# Refining a nanobody against a Salmonella enterica regulatory protein

The target, a regulatory protein from Salmonella enterica (possibly one domain of it): MNLLQMDMNLLKVLYVLLETGSTGKTAQKLALSPSAVSHALMRLRDALHDPLFRREGNRQIPTPYAQALRDKLTPVFVSLNGGAVWR

The starting nanobody binder (numbered sequentially, not by an antibody scheme): DVQLVESGGGLVQPGGSLRLSCAASESTLSNHVMAWYRQGPGEQRELVAVIVDDRLTAYADSVKGRFTISRDNAKNMVYLLMSNLRPEDTAVYYCNRGNLGPWGQGTQVTVSS

Structure prediction before any mutation:
């Protein structure tokens, strides 16, 4: 157990950012402020010891580690019928 | 391809504790993300807890502060420590690498006075 126990909603920020490639779209989808998304990403970077994304213009490009997490997180958050289960 | 066997369930009183175990047939080191789900009678399977490597855990609101997910990669084990159990925690508990089959049989947890 470590100090970075999170509720499921914070992990959802990572998943949605992987999907959208945009902190702005992520904030809109989750009804959060852009600063809340940025703060969540900082906490995730600290916890996972990886930058997770690098900025390229107006897009967020996942690191190899973050892309590997996307492939593993998708089945966790997607129901057997292909919908999201993170509500 | 990976066999997961859940154990450690049982009948407990409200306020009680249990530790569930999930034994994997292959190394869990190759699985960044492991999760516990539960399913009550007539209900859909719901996500309870997630662990990302040995660094980050996340919980459903209904169990946050009461349940702790952990892993021991040397033993190929994932655990769910449940405390302050309530009747609404009654369910069959499953571990998985997300929503990927095959699912194991699960382990029954019944919280009743």
């Amino acid at each position: 157990m470590n100090l970075l126990q999170m509720d499921m909603n914070l992990l959802k920020v990572l998943y949605v950012l992987l999907e959208t490639g945009s902190t702005g779209k992520t904030a809109q989808k989750l009804a959060l402020s852009p600063s809340a998304v940025s703060h969540a990403l900082m906490r995730l970077r600290d916890a996972l010891h990886d930058p997770l994304f690098r900025r390229e213009g107006n897009r967020q490009i996942p690191t190899p580690y973050a892309q590997a997490l996307r492939d593993k997180l998708t089945p966790v958050f997607v129901s057997l019928n292909g919908g999201a289960v993170w509500r | 391809d990976v066999q997961l066997v859940e154990s450690g369930g049982g009948l407990v009183q409200p306020g009680g504790s249990l530790r569930l175990s999930c034994a994997a047939s292959e190394s869990t080191l190759s699985n960044h993300v492991m999760a516990w789900y539960r399913q009550g009678p007539g209900e859909q399977r719901e996500l309870v807890a997630v662990i990302v490597d040995d660094r980050l855990t996340a919980y459903a609101d209904s169990v946050k502060g009461r349940f702790t997910i952990s892993r021991d990669n040397a033993k190929n084990m994932v655990y769910l420590l449940m405390s302050n159990l309530r009747p609404e925690d009654t369910a069959v508990y499953y571990c998985n690498r997300g929503n990927l089959g095959p699912w194991g049989q699960g382990t029954q947890v019944t919280v009743s006075s």

All structures and binding outcomes here are computed predictions rather than measurements.

## 1. Positions 52, 57, 58 and 98

The first variant makes Val52→Ile, Thr57→Trp, Ala58→Phe and Gly98→Phe in the binder. In CDR2, Val52 rests on target Leu48 and Leu69, Thr57 forms a backbone hydrogen bond with target Met6, and Ala58 contacts target Met8 and Leu11. Gly98, in CDR3, grazes target Pro75 and Val76.

Against the starting design, predicted binding is weaker. No reliable pose emerges, perhaps because three new rings crowd the interface. The starting sequence remains the working design.

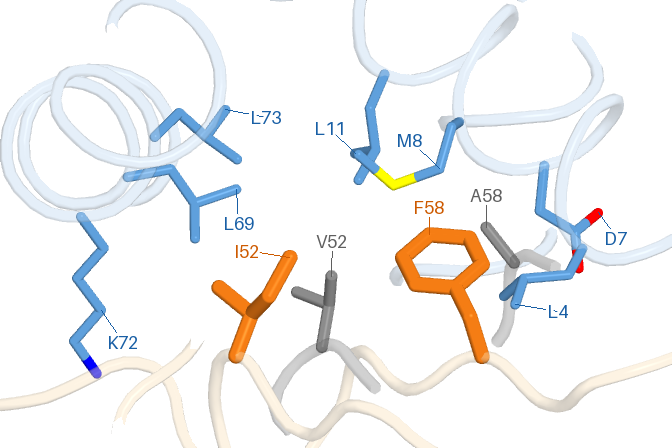
Ala58→Phe and Val52→Ile near target Met8, Leu11 and Leu69, with old side chains gray, new ones orange and target residues blue. Here and below, any dashes link polar atoms that lie close in one sampled model; a bond that most other predictions lack is treated as absent in the text.

## 2. Positions 52, 57, 98 and 100

Val52→Ile, Thr57→Phe and Gly98→Leu revisit three of those sites. Leu100→Ser changes a CDR3 residue with no steady target contact.

Together they decrease predicted affinity and are dropped. The pose is again uncertain, so the cause cannot be located.

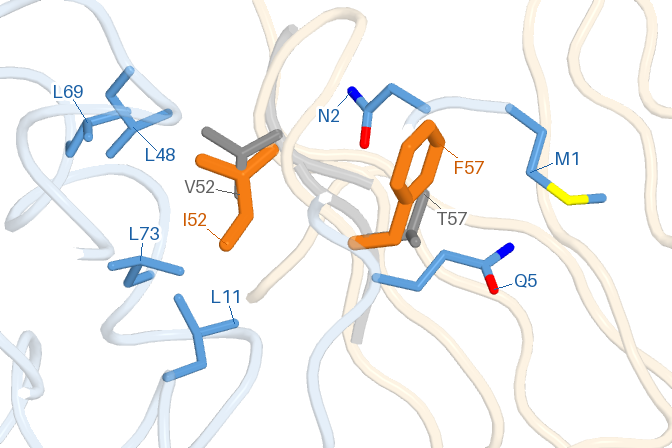
Val52→Ile and Thr57→Phe, overlaid on the earlier pose near target Gln5, Leu48 and Leu69.

## 3. Positions 54 and 99

Asp54→Ile replaces a CDR2 residue that skims target Asn2, and Asn99→Pro a CDR3 residue lying against target Pro75.

With both, the complex is predicted to form more readily, and this becomes the working design. Pro99 packs against target Val76 and Trp86, while Ile54 only brushes target Leu3. Binder Arg55 gains a backbone hydrogen bond to target Leu4 and Ala58 reaches target Met6, though some helix contacts disappear. Proline may stiffen CDR3 and suit this nonpolar surface, but neither substitution is tested alone.

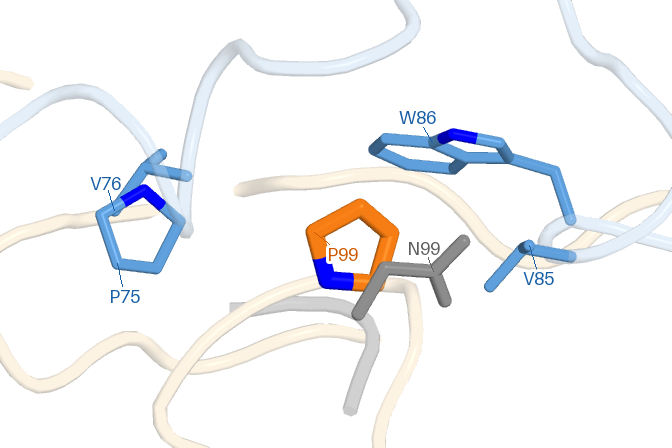
Asn99→Pro near target Val76 and Trp86, with the old binder overlaid on the new pose.

## 4. Positions 50, 52, 58 and 100

Here Val50→Ile, Val52→Tyr, Ala58→Phe and Leu100→Val are examined. Val50 contacts target Met8, Ala58 target Met6, Met8 and Leu11, and Leu100 now target Val78. Val52 lightly touches target Leu11, Leu69, Lys72 and Leu73.

Predicted binding is greatly diminished, and the variant is discarded. No dependable pose is found; the CDR2 face may lack room for three larger side chains.

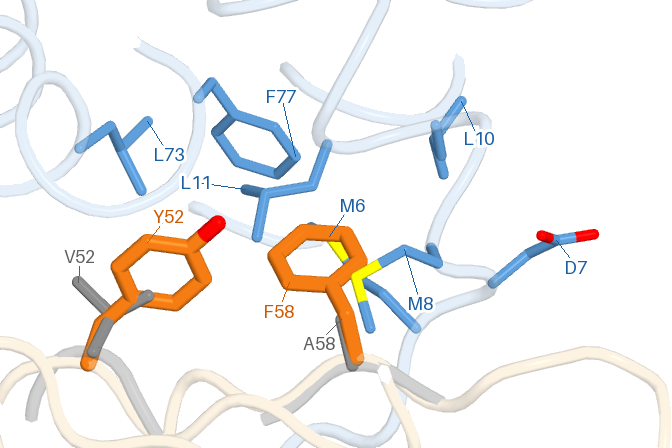
Val52→Tyr and Ala58→Phe, overlaid on the earlier pose near target Met8, Leu11 and Leu73.

## 5. Position 98

Gly98→Ile puts a branched side chain where the binder only grazes target Pro75 and Val76.

Adding it is expected to make binding much weaker, so glycine stays. Ile98 does pack on both residues, but binder Pro99 loses target Val76, and Arg55 and Thr57 lose their backbone bonds to target Leu4. The bulk probably shifts the binder, buying local contact at the expense of strand pairing.

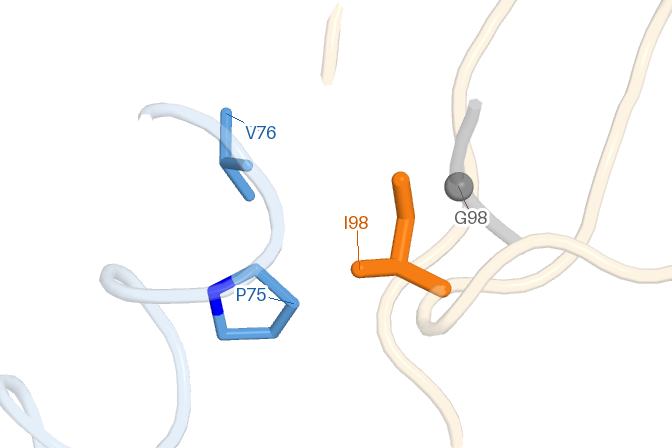
Gly98→Ile beside target Pro75 and Val76, with the old binder overlaid on the new pose.

## 6. Positions 55, 56, 58 and 99

This variant combines Arg55→Thr, Leu56→Met, Ala58→Val and Pro99→Val. Arg55 pairs with target Leu4, Leu56 lies against target Leu4, Met6 and Leu48, and Ala58 against target Met6, Met8 and Leu11. Pro99 contacts target Val76 and Trp86.

Compared with the working design, the prediction is far worse, and nothing is kept. With no trustworthy pose, one can only suspect that both contact patches are disturbed.

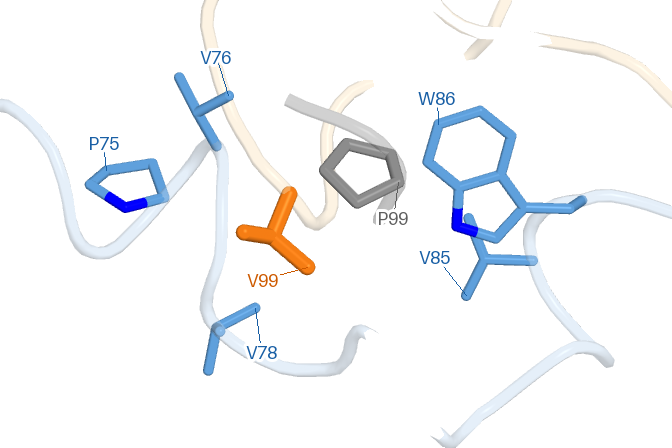
Pro99→Val, overlaid on the earlier pose near target Val76 and Trp86.

## 7. Positions 52, 55, 57 and 99

Val52→Gln, Arg55→Met, Thr57→Ile and Pro99→Tyr come next. Val52, Arg55 and Pro99 sit as before. Thr57 pairs with the backbone of target Leu4 and Met6, and its hydroxyl also bonds to that of Leu4.

Set against the working design, modelled binding is much weaker, and the variant is rejected. Its pose is unresolved. Losing the hydroxyl and placing polar glutamine near leucines could both contribute.

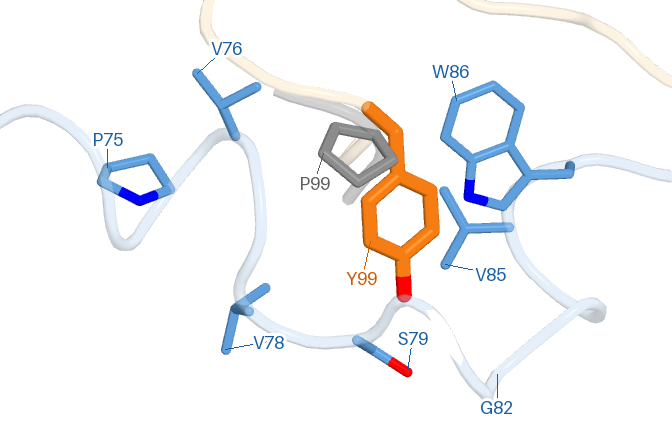
Pro99→Tyr, overlaid on the earlier pose near target Val76, Ser79 and Trp86.

## 8. Positions 54 and 55

Ile54→Tyr alters a glancing contact with target Leu3, and Arg55→Ile the residue paired with target Leu4.

These changes leave predicted affinity essentially unaltered and are not adopted. Tyr54 still just brushes target Leu3. Ile55 trades the backbone bond for packing on target Leu69, while binder Leu56 exchanges target Leu48 for Leu11. Gains and losses may cancel.

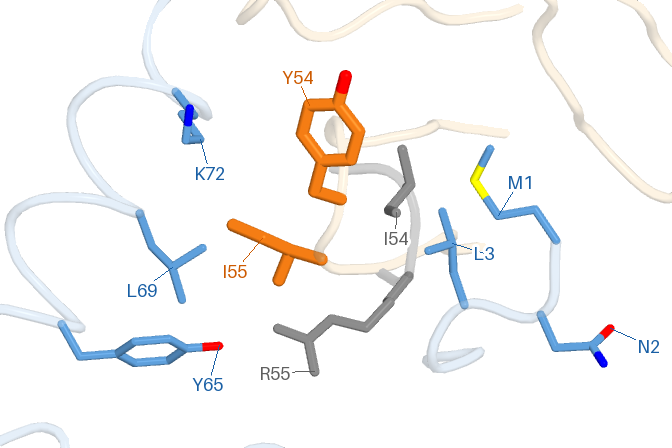
Arg55→Ile and Ile54→Tyr near target Leu3 and Leu69.

## 9. Positions 53, 57, 98 and 99

Asp53→Val changes a CDR2 residue currently without a steady partner. It accompanies Thr57→Leu, opposite target Leu4 and Met6, and Gly98→His and Pro99→Val, both by target Val76.

With these, the complex is predicted to form far less readily, so they are dropped. Val53 meets target Lys72, Leu57 target Leu3, His98 target Pro75 and Val99 target Ser79. However, the threonine hydroxyl bond goes, as does CDR3 packing on target Val76, Val78 and Trp86. Those losses probably outweigh the additions.

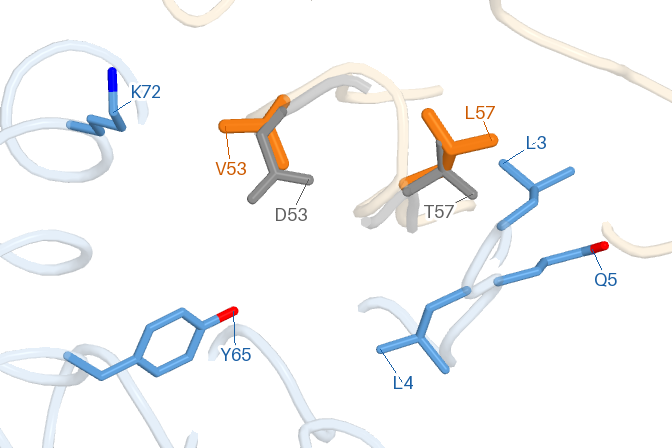
Thr57→Leu and Asp53→Val near target Leu3, Leu4 and Lys72.

## 10. Positions 52, 58, 99 and 100

Consider Val52→Gly and Ala58→Met, both near target Leu11, with Pro99→Thr and Leu100→Ser, which replace the partners of target Val76, Trp86 and Val78.

Modelled binding is sharply diminished, and the working design stands. No convincing pose results, possibly because three sites give up nonpolar surface while the fourth grows.

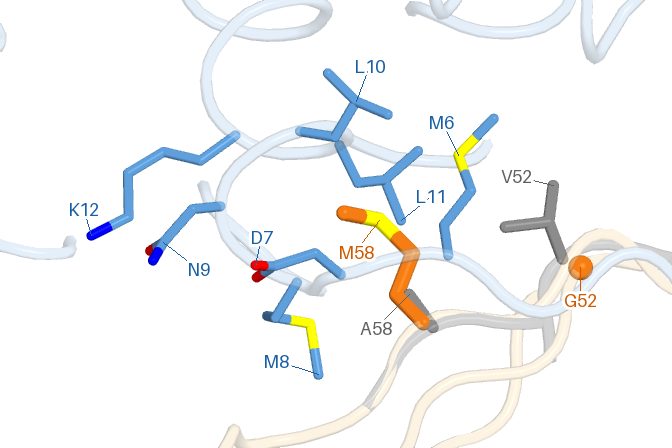
Ala58→Met and Val52→Gly, overlaid on the earlier pose near target Met6, Met8 and Leu11.

## 11. Positions 54, 56, 58 and 100

Ile54→Arg adds charge near target Leu3. Leu56→Tyr and Ala58→Leu enlarge two residues contacting target Met6, and Leu100→Phe enlarges the one on target Val78.

The model expects much weaker binding, so none is retained. Crowding is plausible, but there is no settled pose to confirm it.

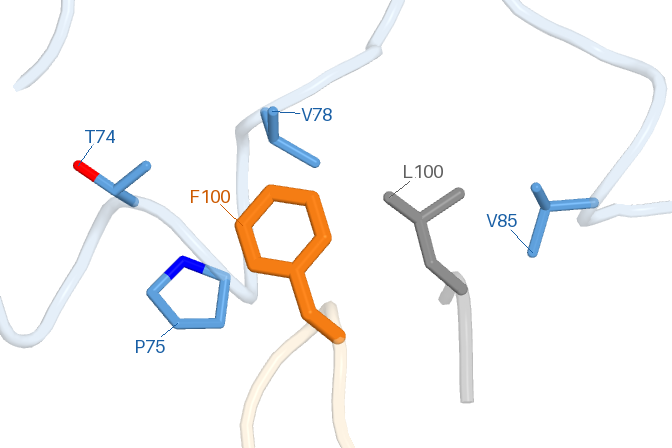
Leu100→Phe, overlaid on the earlier pose near target Pro75 and Val78.

## 12. Positions 53 and 97

Asp53→Tyr replaces a residue with no steady contact, and Arg97→Lys a CDR3 residue that skims target Pro75 and Val76.

The pair is predicted to do far worse than the working design and is set aside. The pose becomes unreliable, which such sparse original contacts do not explain.

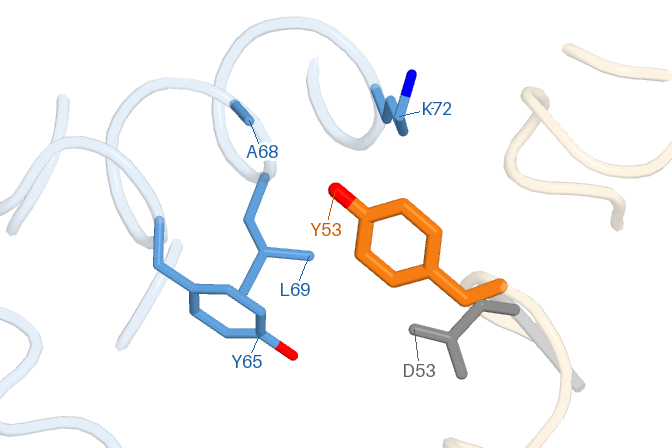
Asp53→Tyr near target Tyr65, Leu69 and Lys72.

## 13. Positions 55, 57, 59 and 99

Arg55→Pro, Thr57→Ile and Tyr59→Ile alter the CDR2 strand that pairs with target Leu4, Met6 and Met8. Pro99→Val changes the contact with target Val76 and Trp86.

Relative to the working design, predicted binding is weaker, and the variant is dropped. Backbone pairing survives, and Pro55 and Ile57 add packing on the target's N-terminus. Yet the threonine hydroxyl bond is gone, binder Leu56 leaves target Leu48, and Val99 only grazes target Pro75 and Ser79. Any of these might account for the decline.

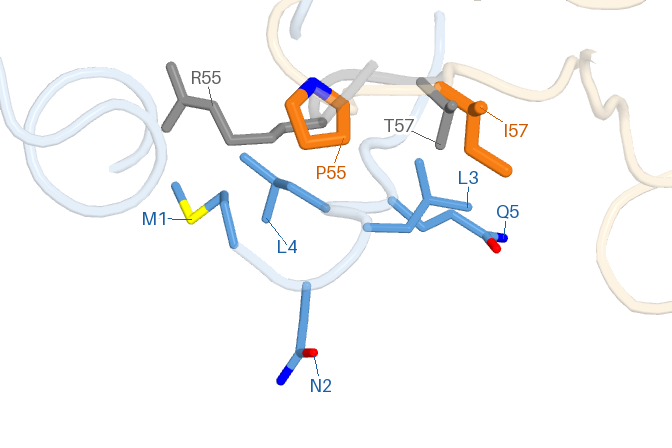
Thr57→Ile and Arg55→Pro along target Met1 to Gln5.

## 14. Position 59

Tyr59→Phe removes a hydroxyl from a residue that rests on target Gln5 and makes backbone bonds to target Met6 and Met8.

The change increases predicted affinity and enters the working design. Phe59 keeps identical contacts, so they do not explain the gain. Shedding a hydroxyl with no target partner might make the ring easier to bury.

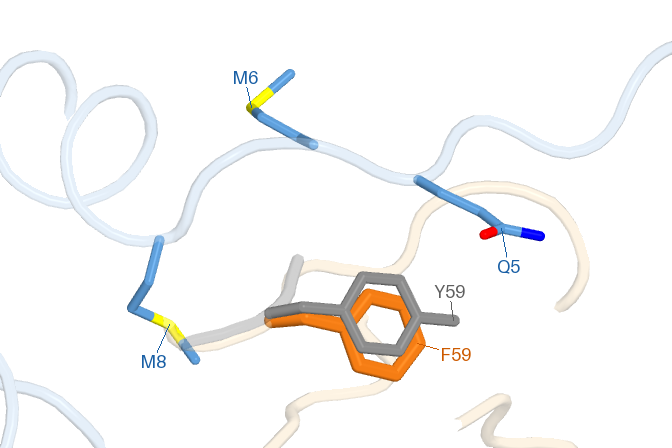
Tyr59→Phe beside target Gln5, Met6 and Met8.

## 15. Positions 33, 55, 97 and 101

Val33→Pro changes a CDR1 residue on target Lys72 and Val76, and Arg55→Tyr one that now touches target Met1 while pairing with Leu4. Arg97→Ile sits at the fringe of target Pro75 and Val76, and Gly101→Glu has no steady partner.

The complex is expected to form more readily, and all four are carried forward. Pro33 keeps only target Lys72, while the other three positions are unchanged in their contacts. Binder Val50 gains target Val76, and Val52 settles onto target Lys72 and Leu73. Closer seating on this helix may help, as may less positive charge near the lysine, but no single substitution can be credited.

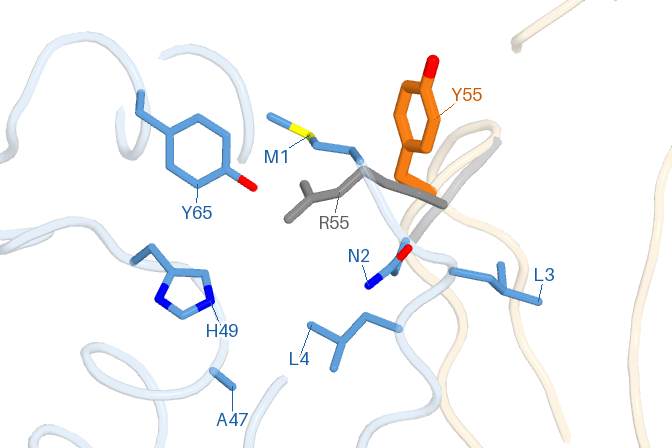
Arg55→Tyr near target Met1, Leu3 and Leu4.

## 16. Position 57

Here Thr57→Asp is examined. The threonine packs on target Leu3, pairs with target Leu4 and Met6, and offers its hydroxyl to the Leu4 backbone.

Predicted binding is diminished, so threonine stays. Asp57 retains only the backbone bond to target Met6. A carboxylate normally cannot donate a hydrogen bond and is a poor neighbor for leucine, which probably loosens this end of the strand.

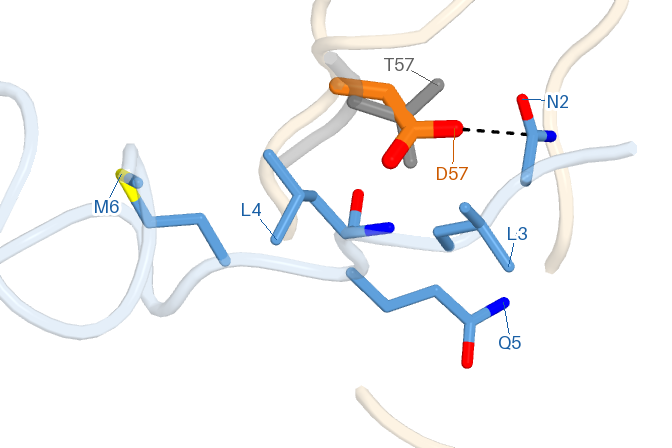
Thr57→Asp opposite target Leu3, Leu4 and Met6.

## 17. Position 30

Ser30→Gly trims a CDR1 residue with no steady target contact.

The model expects binding to be about the same, and serine is retained. Gly30 finds no partner either, consistent with a site outside the interface.

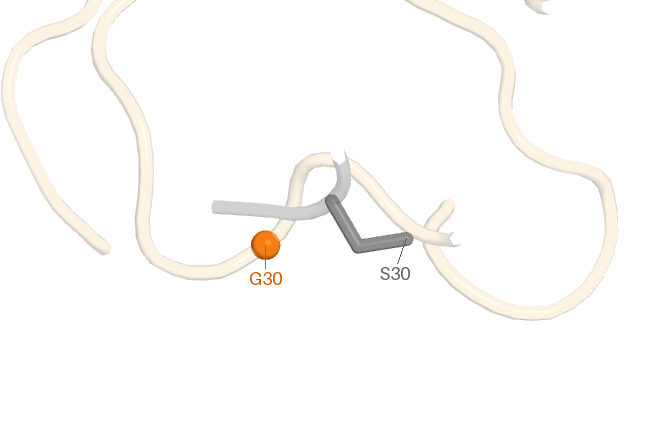
Ser30→Gly, with no target residue close enough to draw.

## What the predictions favor

The best design is variant 15, carrying Val33→Pro, Asp54→Ile, Arg55→Tyr, Tyr59→Phe, Arg97→Ile, Asn99→Pro and Gly101→Glu. It is predicted to bind far better than the start, with a confidently modelled interface.

Final sequence: DVQLVESGGGLVQPGGSLRLSCAASESTLSNHPMAWYRQGPGEQRELVAVIVDIYLTAFADSVKGRFTISRDNAKNMVYLLMSNLRPEDTAVYYCNIGPLEPWGQGTQVTVSS

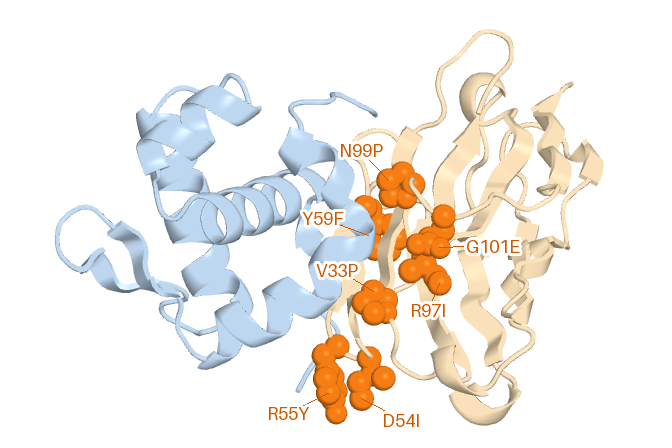
The final complex, with the target pale blue, the binder pale orange and side chains differing from the start as orange spheres.

The predictions favor a CDR2 strand whose residues 55, 57 and 59 pair with the backbone of target Leu4, Met6 and Met8. Position 55 accepts more than one side chain. At 57, threonine supplies both packing and a hydrogen bond donor, and at 59 phenylalanine is preferred to tyrosine.

Around that strand, the models favor aliphatic side chains of modest size. Binder Leu47, Val50, Val52, Leu56 and Ala58 cover a nonpolar surface that includes target Met6, Met8, Leu11, Leu48, Leu73 and Phe77. Binder Pro33 and Asp53 meet target Lys72, the latter through a salt bridge, while Pro99 and Leu100 rest on target Val76 and Val78.

The clearest things to avoid are aspartate at 57 and bulk such as isoleucine at 98. Replacing Val52, Ala58 or Pro99 also always accompanies weaker predicted binding, though only alongside other substitutions. Extra hydrophobic contact appears to offer little when it disturbs the strand pairing or the fit against the helix.